# Mutating a minibinder against a YqcI/YcgG family protein

The target is a YqcI/YcgG family protein from Flavobacteriaceae.

Target sequence: MNIRLYNFKNVRANEKPEWVFSAINSFKNTMLDKKIPFPCHFAKLGLEKSTFRFTYIKKEELYKPEEFRISLIEYLNTYKTIDWPSVLVVFINTNSENNLENHEEIFWNILQYLMDSDDESRPIEIPENPESFKWQFCFNGIPLFISGHSNAYKKRKSRHSASDMMLVIQTTETLKPVAGTSKKSGYIRKIIRERVSKYDDIEVSNLLGSYPNVNSHEWKQFWLPDTNIDKKKCPLRFKQANS

Starting binder: MTFFERMAEIAKDLNPEEKKMLIEFLAIYLEAKKEDDTTNPNMREFFDNLMVEHFKDLLEEKRK

Predicted structure:
Amino acid sequence: MNIRLYNFKNVRANEKPEWVFSAINSFKNTMLDKKIPFPCHFAKLGLEKSTFRFTYIKKEELYKPEEFRISLIEYLNTYKTIDWPSVLVVFINTNSENNLENHEEIFWNILQYLMDSDDESRPIEIPENPESFKWQFCFNGIPLFISGHSNAYKKRKSRHSASDMMLVIQTTETLKPVAGTSKKSGYIRKIIRERVSKYDDIEVSNLLGSYPNVNSHEWKQFWLPDTNIDKKKCPLRFKQANS
Amino acid sequence: MTFFERMAEIAKDLNPEEKKMLIEFLAIYLEAKKEDDTTNPNMREFFDNLMVEHFKDLLEEKRK
Repeated sequence: MNIRLYNFKNVRANEKPEWVFSAINSFKNTMLDKKIPFPCHFAKLGLEKSTFRFTYIKKEELYKPEEFRISLIEYLNTYKTIDWPSVLVVFINTNSENNLENHEEIFWNILQYLMDSDDESRPIEIPENPESFKWQFCFNGIPLFISGHSNAYKKRKSRHSASDMMLVIQTTETLKPVAGTSKKSGYIRKIIRERVSKYDDIEVSNLLGSYPNVNSHEWKQFWLPDTNIDKKKCPLRFKQANS
Repeated sequence: MTFFERMAEIAKDLNPEEKKMLIEFLAIYLEAKKEDDTTNPNMREFFDNLMVEHFKDLLEEKRK
């Protein structure tokens, strides 16, 4: 059987690139660190319950990450059989310098590849215009929140990764406790953002919001700058209209 | 351990002002639980863990 998705119980060092197993171990150590606690209990609980899945992108595949695309489809076809909270974590090996701007370009190019190669239509209720506050990135018919991480983050430590880059891919089902307009979800977001503020060497970004709040855009949260200077234009290019 | 059992263990080491802080915190917890819309035990565990750690953070800040 060709295993595309890992968890901690099924990881075997001698069948996959050694750097991937090192990345998984570094991720675990960061999420479970008691001296410098990571801000979000999703990660701790997911590791404790073995509900996280891992995959990777080799440096040779950065511009055509087809093996990752296949692995992502496998995850999206199976994630509902995994207990909450399920997240797909993607470790990325680059040839590149430890440079945040180069890593951001790689991040958006990967998302562009997914969008350009998607065989499934968007859910009808999700608008096509990324300037809509209701817009979500979609792949395989499923809306996704995709956050980018890099070893080049210096101040925003919550976005740092020990691997060159890392994606964290979450579905609406995973994000349910922190989404929407309820008092409970708002309180949870407040607590997590206070913990991020203590963890990072920079103030919490004003780009963080709550879908579907009219003043927030999910794609602005995917890749946060290591400063609090806003980006105003979605980097994705759409084939059917001028993006 | 339940959320209340965990908070009771914390309460053993609180002074009177900190116990007042705990009472106010429990009111917030109970109000949030009125909106509980899930039967998923992992989501319930997530919220309880978050709230226990949040109170510990608040207590630590007060004691500084």

All structures and effects described here are computed predictions, not experimental measurements.

## 1. M43W and F46H

Together, M43W and F46H in the binder's helix 3 are predicted to be strongly deleterious. F46 lies against target H41, F42, W84, P177 and I188, and the smaller, more polar histidine no longer reaches P177 or I188. W43 keeps the methionine's contacts with W84 and P177 and adds K184. Underfilling the largely hydrophobic site around position 46 is a plausible cause, although the mutations are not tested separately.

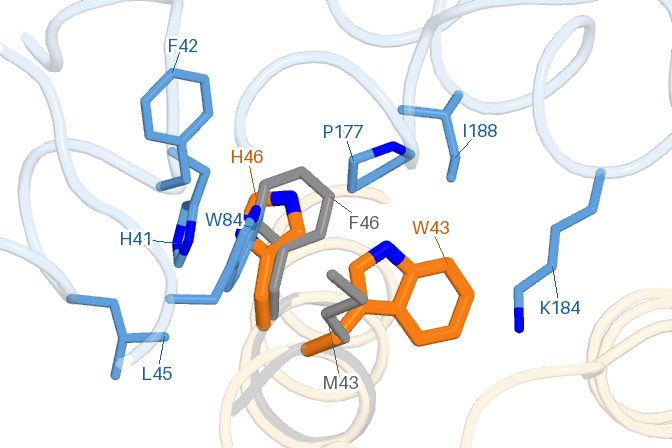
F46H and M43W near target H41, F42, W84, P177, K184 and I188, with old side chains gray, new ones orange and target residues blue. These views use one predicted model apiece and draw its polar contacts as dashes; the text counts only contacts that most of the models share.

## 2. E45V

The predicted effect of E45V, in helix 3, is neutral. The glutamate rests against target L45 and forms a salt bridge with K49, but also sits near the like-charged E48. Valine only grazes L45 and removes both attraction and repulsion, which may cancel. The starting binder remains the best design so far.

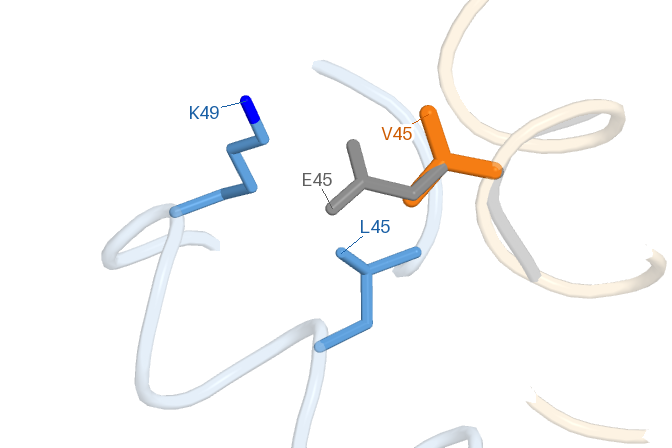
E45V beside target L45 and K49.

## 3. H54F

H54F, further along helix 3, is expected to reduce affinity. Both rings contact target I191, but phenylalanine lacks histidine's polar atoms. Nearby, binder M51 loses target Y187 and binder E53 loses target H41, suggesting that the new ring disturbs how the helix sits.

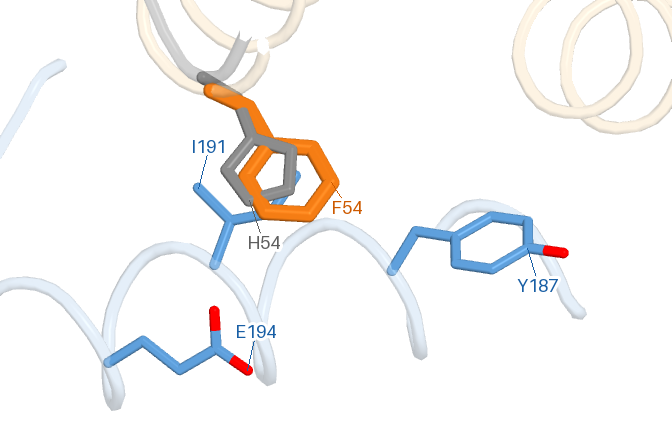
H54F with target Y187, I191 and E194.

## 4. M51L and E53Y

This candidate combines M51L and E53Y in helix 3, and the predicted effect is negative. Methionine reaches target Y187, whereas the shorter, branched leucine only brushes I191. Y53 retains the glutamate's contact with H41 and hydrogen bonds to K44, while binder E31 gains a salt bridge to K183. The lost Y187 contact may outweigh these gains, but either mutation could be responsible.

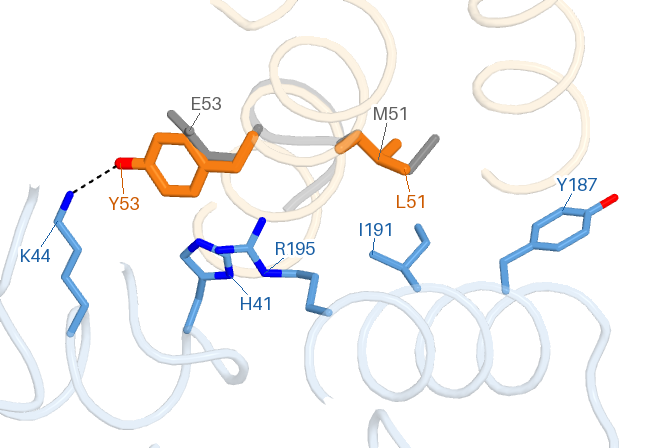
E53Y and M51L among target H41, K44, Y187, I191 and R195.

## 5. F25H and F46W

F25H in helix 2 and F46W in helix 3 are jointly predicted to be beneficial. Position 25 is marginal to target Y187 with either side chain. W46 meets the same target residues as phenylalanine (H41, F42, W84, P177 and I188), while binder M43 slips off P177. The larger indole may fill this site better, though the gain cannot be assigned to it alone. Both mutations are carried forward in the best design so far.

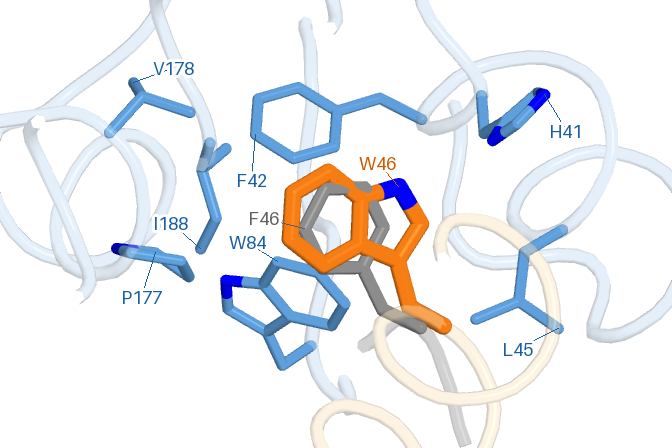
F46W among target H41, F42, W84, P177, V178 and I188.

## 6. M43Q and E53D

Pairing M43Q with E53D in helix 3 is predicted to be neutral. Glutamine keeps the methionine's contact with target W84 and recovers P177, aspartate adds a hydrogen bond to the existing H41 contact, and binder W46 reaches V178. These additions bring no net advantage, and neither mutation is kept.

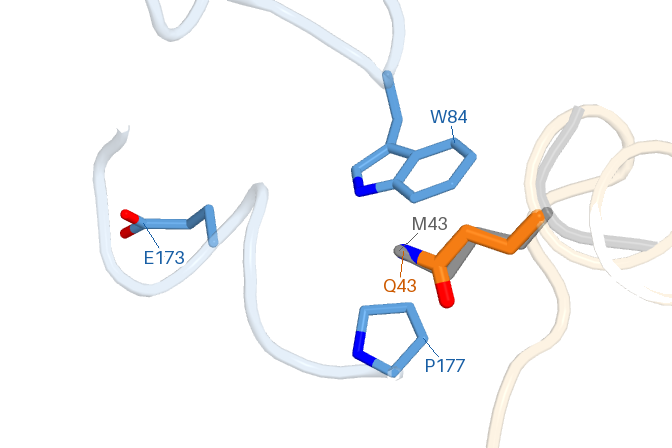
M43Q near target W84, E173 and P177.

## 7. V52T

V52T is expected to leave affinity essentially unchanged. It replaces a methyl with a hydroxyl at a helix 3 position where neither side chain makes lasting contact with the target.

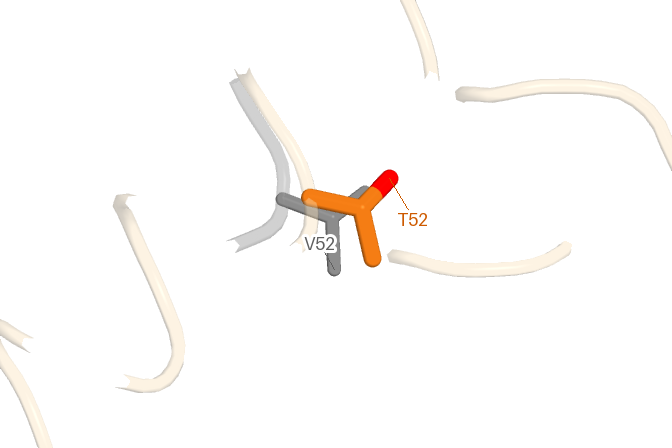
V52T, with no target residue close enough to draw.

## 8. A32I and D36V

A32I in helix 2, combined with D36V in the following loop, is predicted to be deleterious. Alanine touches target K184, and isoleucine extends to Y187 and I188 as well. Valine, however, gives up the aspartate's salt bridge with K184.

Binder M43 and W46 gain P177 and V178 respectively, but F47 loses K184, L50 loses I188, and E35 loses its hydrogen bond to the K184 backbone. The cost could come from the missing charge or from the β-branched isoleucine crowding its neighbors.

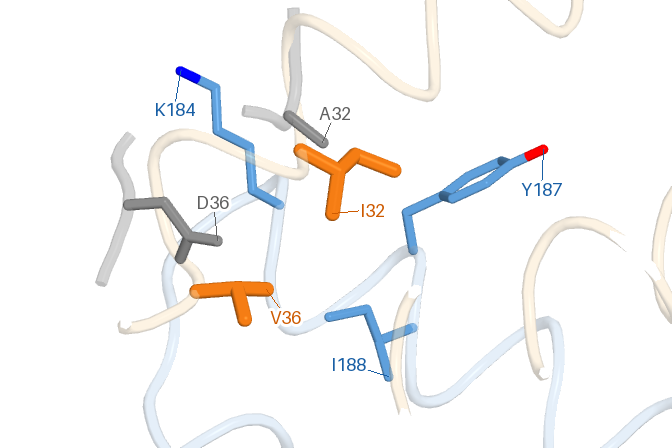
A32I and D36V beside target K184, Y187 and I188.

## 9. A32L

A32L is expected to enhance affinity. Where alanine reaches only target K184, leucine also meets K183 and Y187, and binder H54 gains contact with Y187. Leucine suits a helix and probably covers the aliphatic stems of the lysines and the tyrosine ring well. It joins H25 and W46 in the best design so far.

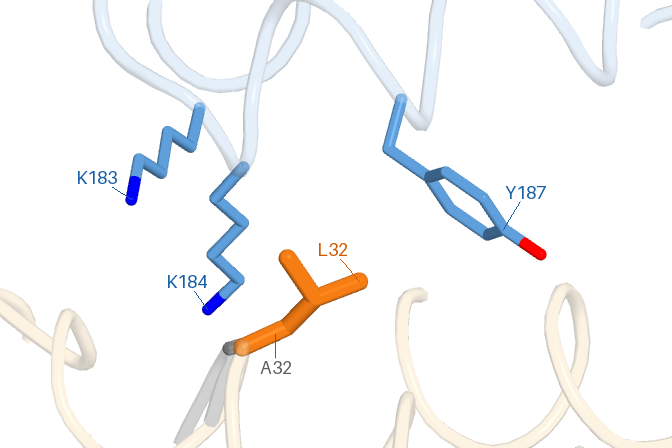
A32L with target K183, K184 and Y187.

## 10. H54I

The predicted effect of H54I is negative. Isoleucine keeps the histidine's contacts with target Y187 and I191, but binder L50 loses I191, and new salt bridges from binder E53 to K44 and R195 do not compensate. As with phenylalanine, a purely hydrophobic side chain seems a poor match here.

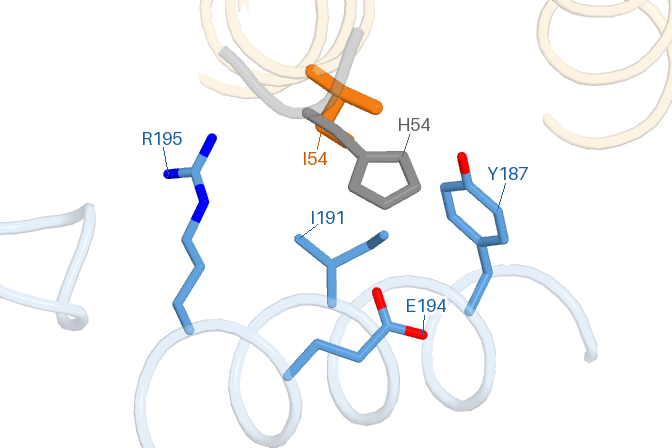
H54I near target Y187, I191, E194 and R195.

## 11. M43E and D57E

The helix 3 pair M43E and D57E is predicted to be neutral. E43 stays against target W84 and adds P177, while the longer acid at 57 preserves the salt bridge with R195. Binder D36 comes to rest against K184, whereas E35 loses its contact with K183 and its hydrogen bonds to the K183 and K184 backbone. Neither mutation is retained.

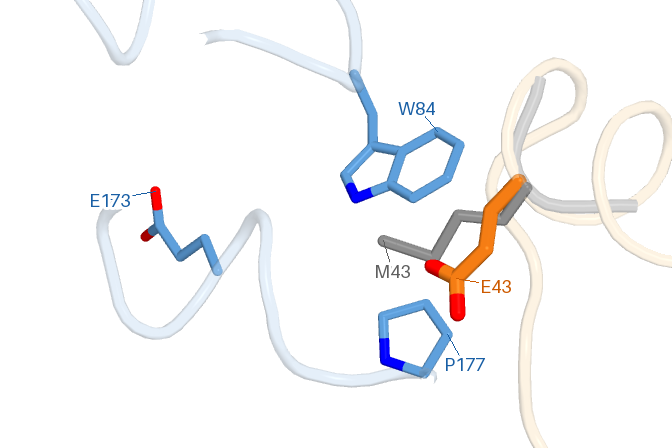
M43E beside target W84, E173 and P177.

## 12. F47L

F47L, in helix 3, is expected to reduce affinity. The phenyl ring spans target K184 and I188, but leucine reaches only I188. Binder E35 also loses K183 and H54 loses Y187, although W46 gains V178 and I192. The ring's breadth probably helps seat the binder against this target helix.

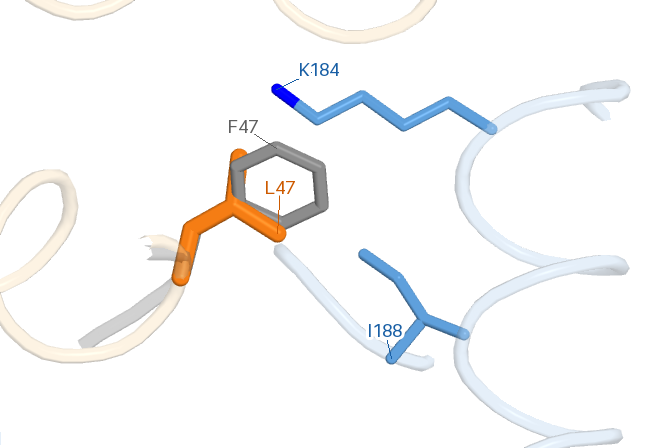
F47L with target K184 and I188.

## 13. I28M

No appreciable change in affinity is predicted for I28M in helix 2. Both side chains lie against target Y187, which appears to accept either hydrophobic shape. Isoleucine stays.

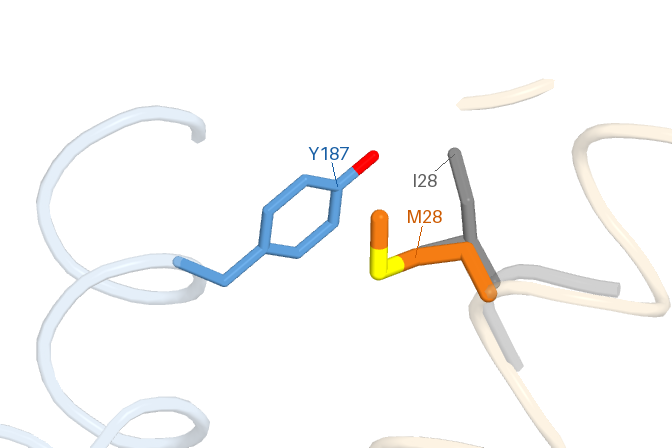
I28M beside target Y187.

## 14. H54Y

H54Y is predicted to be neutral. Tyrosine preserves the histidine's contacts with target Y187 and I191, extends to E194, and hydrogen bonds to K190 and E194. Given the poorer results with phenylalanine and isoleucine, this suggests that the position needs some polar character where the hydrophobic surface meets charged residues. Histidine is retained.

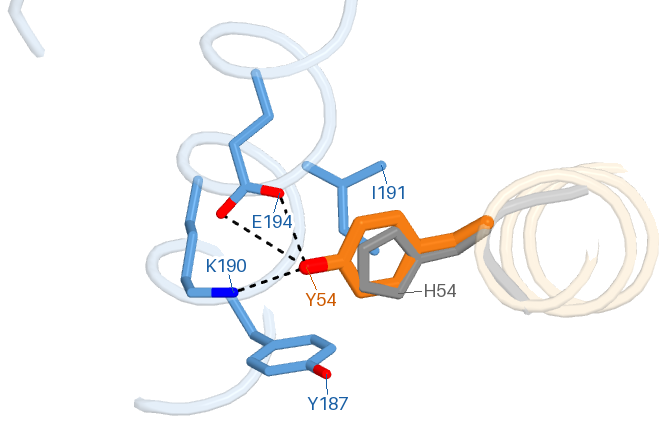
H54Y among target Y187, K190, I191 and E194.

## 15. E53D

On its own, E53D has a neutral predicted effect. The shorter acid again adds a hydrogen bond to its contact with target H41. Binder W46 gains I192 while E35 loses its hydrogen bond to the K183 backbone, so the small changes may balance.

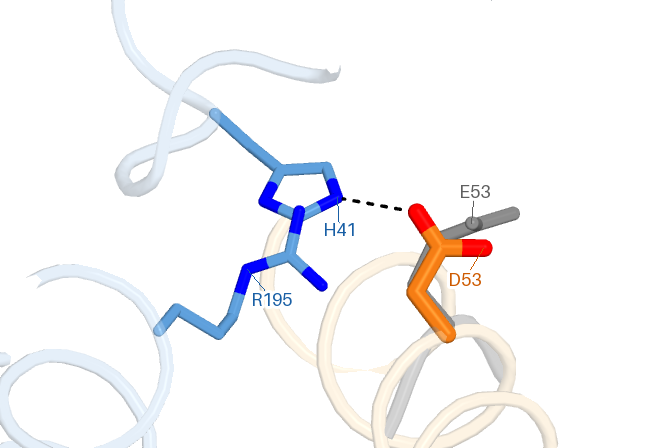
E53D near target H41 and R195.

## 16. E60M

Affinity is expected to stay about the same with E60M, near the end of helix 3. Glutamate only skims target K198 and methionine finds no stable partner, so little is lost or gained.

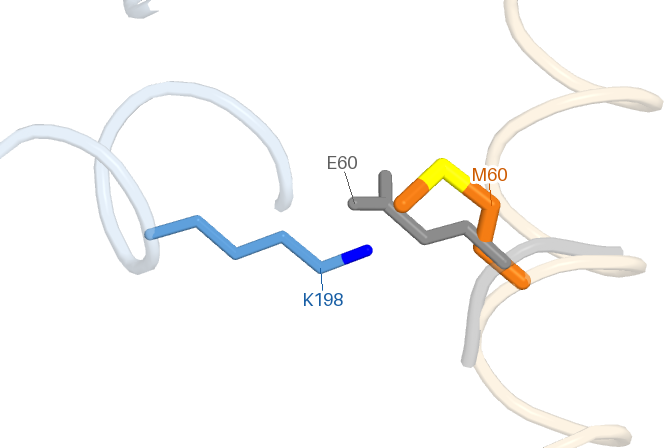
E60M with target K198.

## 17. E35N

E35N, in helix 2, is predicted to be neutral. Glutamate lies against target K183 and K184 and hydrogen bonds to their backbone, whereas the shorter asparagine makes no persistent contact. Binder D36 settles against K184, which may compensate in part, but the contacts do not fully explain the tolerance. The mutation is not kept.

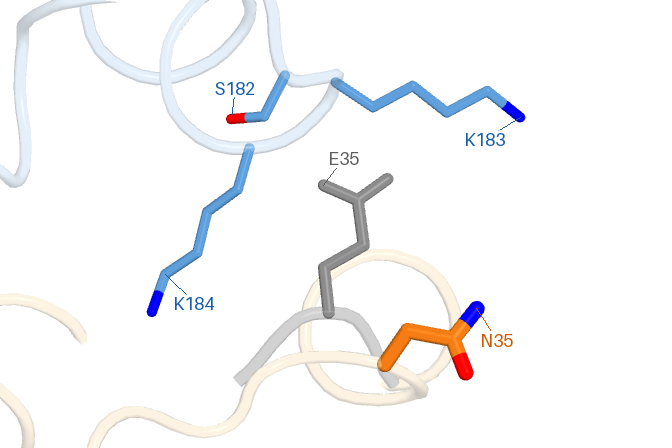
E35N near target S182, K183 and K184.

## The resulting design

The best design overall is candidate 9, carrying F25H, A32L and F46W. It is predicted to bind better than the starting binder, with a confidently modelled interface.

Final binder: MTFFERMAEIAKDLNPEEKKMLIEHLAIYLELKKEDDTTNPNMREWFDNLMVEHFKDLLEEKRK

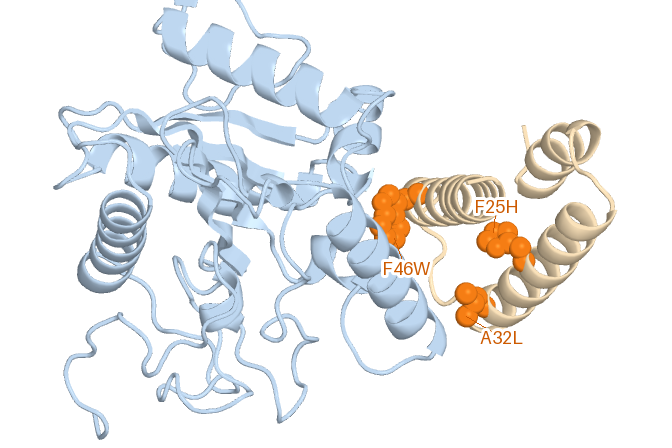
The whole final complex, with the target pale blue, the binder pale orange and side chains that differ from the start as orange spheres.

## What this target wants from a binder

The predictions favor a hydrophobic core presented by helix 3. Position 46 appears to need a large aromatic residue among target H41, F42, W84, P177 and I188, with tryptophan in the best design. F47 spans K184 and I188, L50 covers I188 and I191, and M51 reaches Y187. From helix 2, leucine at 32 is favored against K183, K184 and Y187, while isoleucine or methionine serves at 28.

Around this core, the models favor histidine or tyrosine at 54 and accept either acid at 53, beside target H41, and at 57, opposite R195. Binder N42 hydrogen bonds to the W84 backbone, but its importance is untested. Positions 35, 43, 45, 52 and 60 tolerate at least some change.

The predictions argue against shrinking F47 to leucine or making position 54 purely hydrophobic. They also disfavor M43W with F46H, M51L with E53Y, and A32I with D36V, though only as pairs. Added hydrogen bonds and salt bridges at the rim bring no net predicted gain in these candidates, and the clearest single improvement comes from extending hydrophobic contact at position 32.